Antibody variants against a VapB-type antitoxin

The target was a VapB-type antitoxin from Vulcanisaeta: MSIDIPEEIRRIVEEITINKLSDIKGKTETLSFVDSVIEELRKRGINLNDDLEAMVRPYIVDILWTLRKRGTVSMDDDLLHFSVTKQGS

The starting antibody Fv, numbered sequentially along each of its heavy and light chains, was: VH: QVQLQQSGPRLVRPSQTLSLTCAISGDSITKIYDLWSWIRQSPSRGLEWLGRTYNQLIWLNDYAVSVKSRITVNPDTSRNQFTLQLNSVTPEDTALYYCAREVTKSIVSGLYRVDYWGQGTLVTVSS VL: QSALTQPASVSGSPGQSITISCTGTSSNIGFSDSVNWYQQHPDKAPKVLLYEVTKRASGVSSRFSGSKSGNTASLTISGLQAEDQADYHCSSVTDNYRTVFGGGTKLTVL

Nothing here was measured; every structure and outcome is a prediction.

The first trial made light p.Tyr97Glu, in CDR-L3, where the tyrosine had rested against target Arg70. Computed binding went up sharply, and the edit was kept. The glutamate formed a salt bridge with the same arginine, suggesting that its positive charge was better served by an opposite charge than by an aromatic ring.

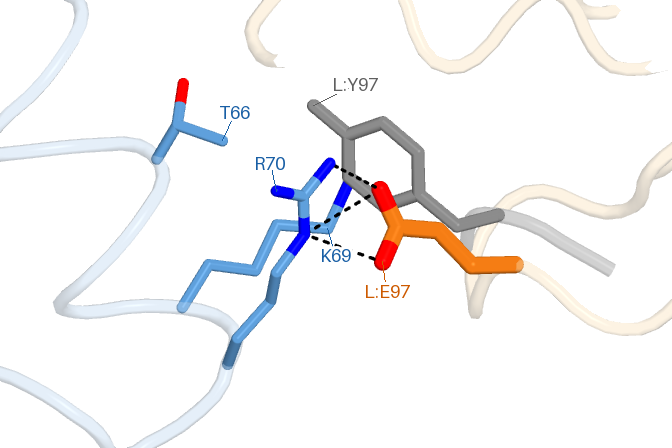
Light p.Tyr97Glu is shown with the old side chain in gray, the new one in orange, and target Thr66, Lys69 and Arg70 in blue. Here and below, any dashes link polar atoms that lie close in one sampled model; a bond that most other predictions lack is treated as absent in the text.

Trial 2 combined heavy p.Gln56Trp + p.Leu60Ser in CDR-H2. The glutamine had hydrogen-bonded to target Arg70, and the leucine had lain against it. Computed binding went down relative to the best design so far. The tryptophan touched Arg70 without that bond, while the serine only grazed target Thr72. A looser hold on the arginine was a plausible cause, through either edit.

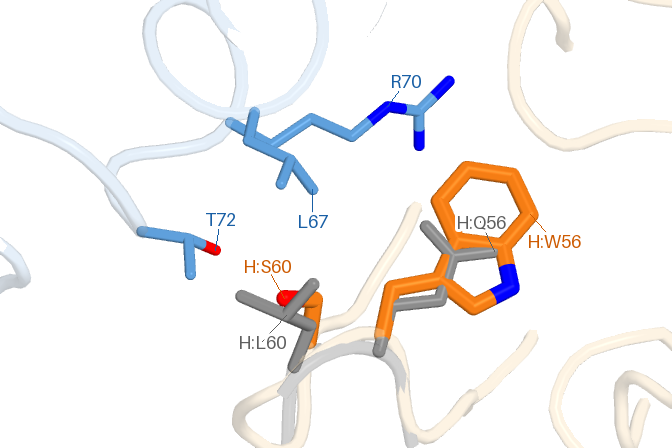
Heavy p.Gln56Trp + p.Leu60Ser appears with target Leu67, Arg70 and Thr72.

Trial 3 introduced heavy p.Leu57Tyr + p.Val108Tyr. The CDR-H2 leucine had contacted target Leu21, Ser22, Thr72 and Val84, and the CDR-H3 valine target Tyr59 and Ile63. Computed binding fell steeply. No reliable arrangement of the complex emerged, so crowding by one or both rings was only a guess.

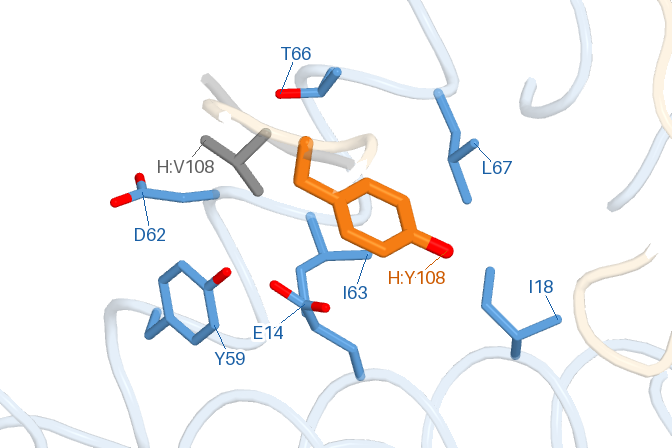
Heavy p.Val108Tyr is drawn among target residues including Tyr59, Asp62, Ile63 and Thr66.

Trial 4 paired heavy p.Leu57Phe + light p.Glu97Asp, changing that same leucine and the glutamate bridged to target Arg70. The pair lowered computed binding. Phenylalanine retained the leucine's partners and the shorter aspartate retained the salt bridge, so the contacts did not explain the loss.

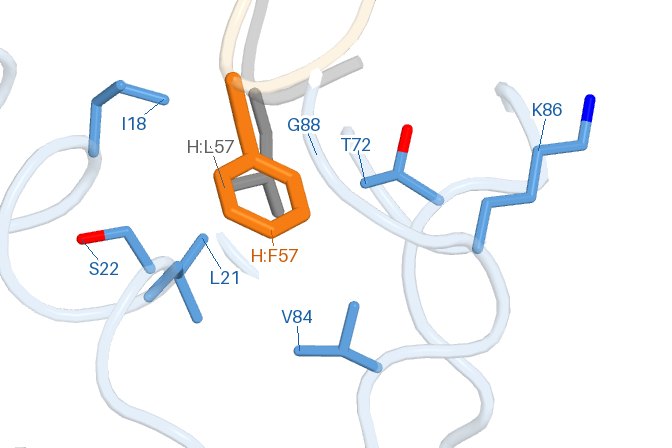
Heavy p.Leu57Phe is shown near target Leu21, Ser22, Thr72 and Val84.

In trial 5, heavy p.Tyr54Asp + p.Leu57Asn replaced a CDR-H2 tyrosine that had brushed target Arg70 and the leucine beside target Leu21. Computed binding dropped. Neither new residue held a lasting contact, and the antibody shifted, bringing heavy Trp59 against target Ile18 and Leu67 and breaking the hydrogen bond from heavy Gln56 to Arg70. Smaller, more polar side chains may have left the loop poorly anchored.

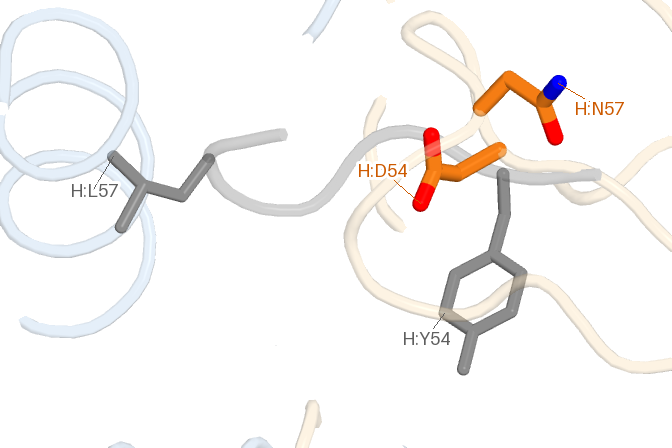
Heavy p.Tyr54Asp + p.Leu57Asn is shown with the old binder laid onto the new pose and no target residue close enough to draw.

Trial 6 tested heavy p.Val108His, at the valine lying against target Tyr59 and Ile63. Computed binding went down. Histidine touched target Tyr59 and Asp62 and hydrogen-bonded to Thr66, but no longer met Ile63. The new polar bond apparently did not make up for the lost nonpolar fit.

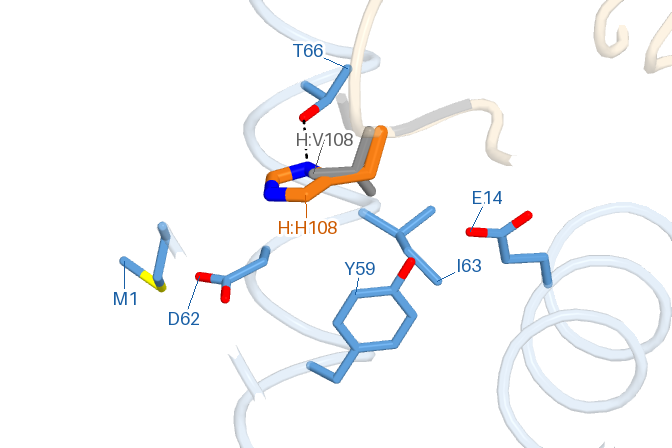
Heavy p.Val108His appears with target Tyr59, Asp62, Ile63 and Thr66.

Trial 7, heavy p.Gln56Asp + light p.Glu97Tyr, altered the residues that had given target Arg70 a hydrogen bond and a salt bridge. A large fall in computed binding followed. Both interactions disappeared, with the aspartate only skimming target Ile18 and the tyrosine target Thr66 and Lys69. Undoing the first trial's edit probably accounted for much of the fall; the aspartate's share was unknown.

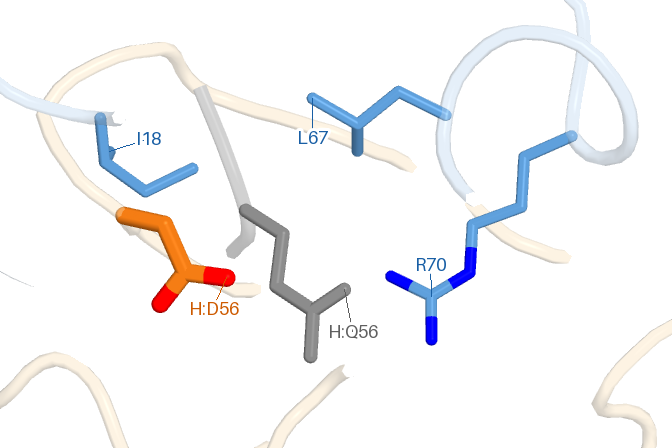
Heavy p.Gln56Asp is drawn with target Ile18, Leu67 and Arg70.

Trial 8 took heavy p.Tyr54Asp alone, replacing the ring at the edge of target Arg70. Computed binding declined. The aspartate found no stable partner, and heavy Leu57 lost touch with target Ser22. The ring may have supported the loop, and a negative charge presumably helps little unless it can reach the arginine.

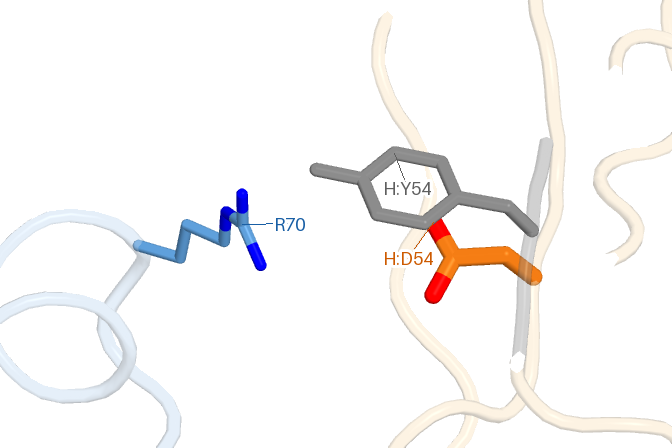
Heavy p.Tyr54Asp is shown with target Arg70.

Trial 9 made heavy p.Gln56Val, at the glutamine hydrogen-bonded to target Arg70. This sent computed binding down. Valine made only glancing contact with target Ile18, Leu67 and Thr72. Its short side chain cannot hydrogen-bond, which suggested that glutamine's reach and amide group mattered.

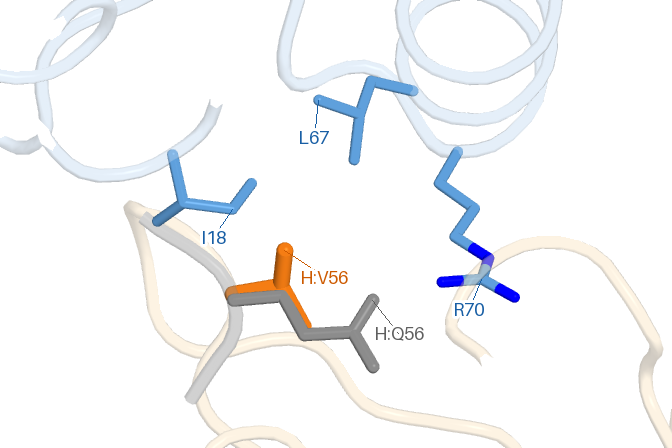
Heavy p.Gln56Val appears beside target Ile18, Leu67 and Arg70.

Trial 10 brought heavy p.Thr104Leu + p.Ile107Leu into CDR-H3. The threonine had made no consistent contact; the isoleucine had rested on target Glu14 and Ile18, its backbone hydrogen-bonded to Arg70. Computed binding rose, and both edits joined the best design so far. Heavy Leu104 grazed Arg70, while heavy Leu107 kept the old contacts and added a backbone hydrogen bond to Glu14. CDR-H2 gained contacts with target Gly71, Thr72 and Thr85, although heavy Ser106 lost its hydrogen bonds to target Glu14 and Tyr59. The loops may have settled better overall, but neither edit could be credited alone.

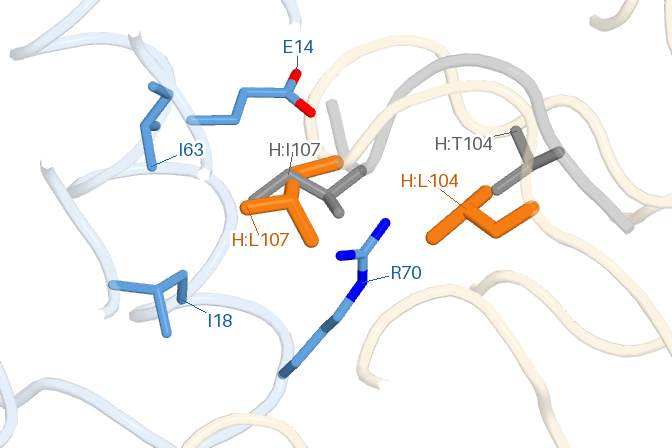
Heavy p.Thr104Leu + p.Ile107Leu is shown with target Glu14, Ile18, Ile63 and Arg70.

In trial 11, heavy p.Tyr54His changed the tyrosine that had lightly touched target Arg70. Computed binding went down. Histidine made no persistent contact, and heavy Leu60 parted from target Gly71. Like aspartate, it may have been too small to fill the tyrosine's place.

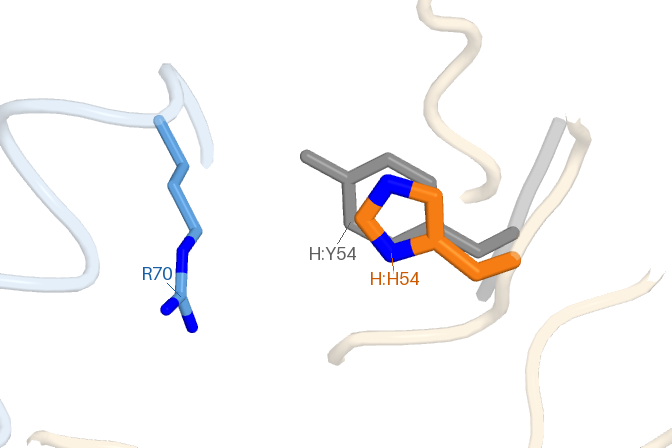
Heavy p.Tyr54His is drawn with target Arg70.

Trial 12 tried heavy p.Leu57Phe + p.Leu104Tyr. The first leucine had met target Leu21, Ser22 and Thr72, and the second had just reached Arg70. The result was lower computed binding. Phenylalanine added target Ile18 and Val84, and tyrosine brushed target Arg11, but heavy Gln56, Ile58 and Leu60 lost interactions with target Thr72, Thr85 and Arg70, respectively. Extra bulk may have displaced the rest of CDR-H2.

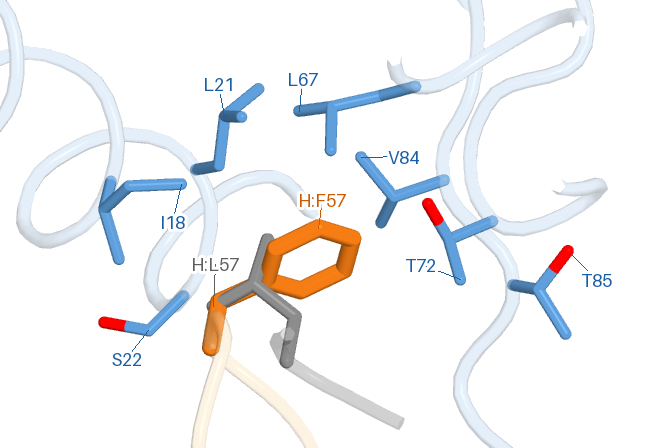
Heavy p.Leu57Phe appears among target Ile18, Leu21, Ser22, Thr72 and Val84.

Trial 13 combined heavy p.Ile58Asn + p.Leu107Phe. The isoleucine had lain against target Thr72, Thr85 and Gln87, and the leucine against target Glu14 and Ile18. Computed binding dropped a long way. Asparagine hydrogen-bonded to the Thr85 backbone but left Thr72, and heavy Gln56 lost its backbone bond to that residue. Phenylalanine kept the leucine's contacts and added target Leu67. Poorer packing around Thr72 or a tight fit for the ring could have been responsible.

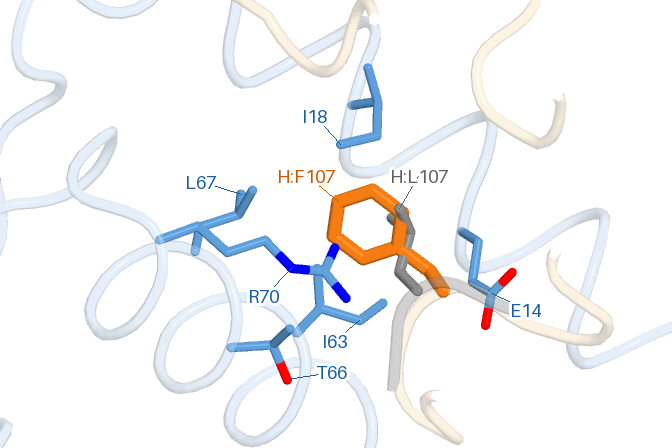
Heavy p.Leu107Phe is shown near target Glu14, Ile18, Leu67 and Arg70.

Trial 14 made heavy p.Leu57Val, at the leucine touching target Leu21, Ser22 and Thr72. Computed binding went up, and the edit was carried forward. Valine exchanged Ser22 for target Ile18, and the backbone of heavy Lys105 gained a hydrogen bond to target Arg11. A compact nonpolar side chain probably suited this largely hydrophobic patch without crowding its neighbors.

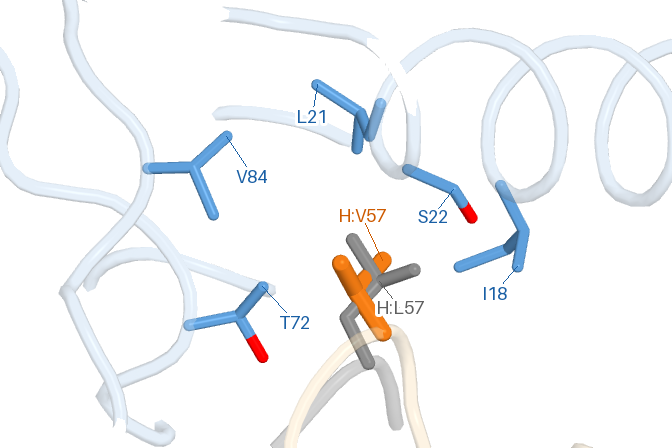
Heavy p.Leu57Val is drawn with target Ile18, Leu21, Ser22, Thr72 and Val84.

Trial 15 paired heavy p.Ile58Gln + p.Val108Ile. The isoleucine had contacted target Thr72, Thr85 and Gln87, and the valine target Tyr59, Asp62 and Ile63. Computed binding fell. Glutamine offered only a hydrogen bond to the Thr85 backbone, while heavy Ile108 added target Thr66. Heavy Tyr54 and Gln56 also lost contacts, so a loosened CDR-H2 was one possible cause, though the edits were not separated.

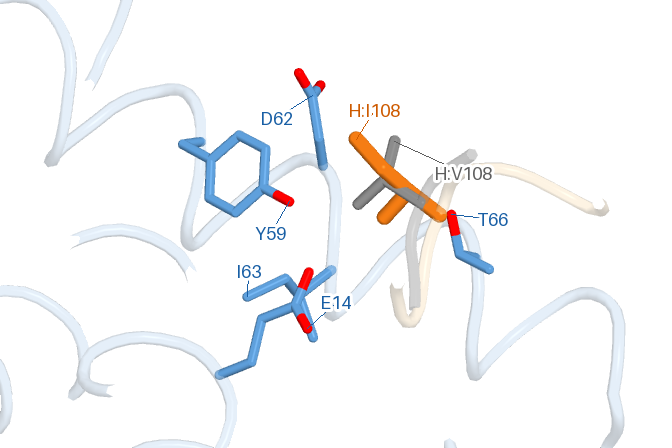
Heavy p.Val108Ile appears with target Tyr59, Asp62, Ile63 and Thr66.

The best design overall came from trial 14 and carried heavy p.Leu57Val + p.Thr104Leu + p.Ile107Leu + light p.Tyr97Glu. Its computed binding was far above that of the start, and its interface was predicted with confidence.

Its sequence was: VH: QVQLQQSGPRLVRPSQTLSLTCAISGDSITKIYDLWSWIRQSPSRGLEWLGRTYNQVIWLNDYAVSVKSRITVNPDTSRNQFTLQLNSVTPEDTALYYCAREVLKSLVSGLYRVDYWGQGTLVTVSS VL: QSALTQPASVSGSPGQSITISCTGTSSNIGFSDSVNWYQQHPDKAPKVLLYEVTKRASGVSSRFSGSKSGNTASLTISGLQAEDQADYHCSSVTDNERTVFGGGTKLTVL

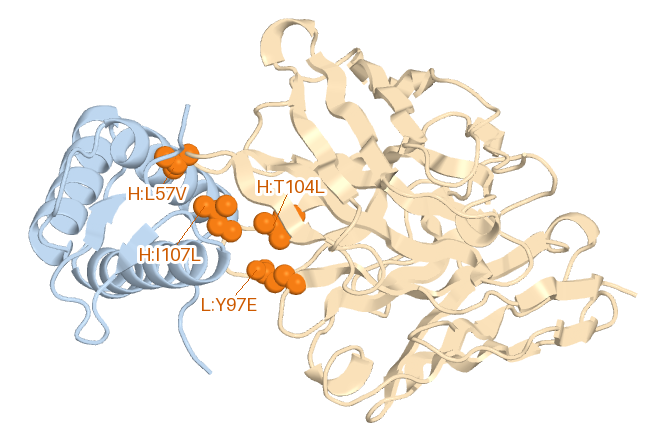
The whole final complex is shown with the target in pale blue, the binder in pale orange and the side chains that differ from the start as orange spheres.

Above all, the predictions favored surrounding target Arg70: glutamate at light 97 for a salt bridge, glutamine at heavy 56 for a hydrogen bond, and heavy Tyr54 and Leu60 alongside. Elsewhere they mostly favored modest aliphatic side chains. Heavy Val57 met target Ile18, Leu21 and Thr72; heavy Ile58 met target Thr72, Thr85 and Gln87; and heavy Val108 met target Tyr59, Asp62 and Ile63. Heavy Leu107, favored together with heavy Leu104, covered the target helix at Glu14 and Ile18. Heavy Tyr33 also hydrogen-bonded to Glu14 but was never varied.

The predictions disfavored removing Arg70's polar partners or shrinking heavy Tyr54. They also went against variants with rings at heavy 57, 107 or 108, or amides at heavy 57 or 58, although among these only histidine at 108 was tested alone. An added contact or hydrogen bond often failed to raise computed binding when existing packing was lost with it.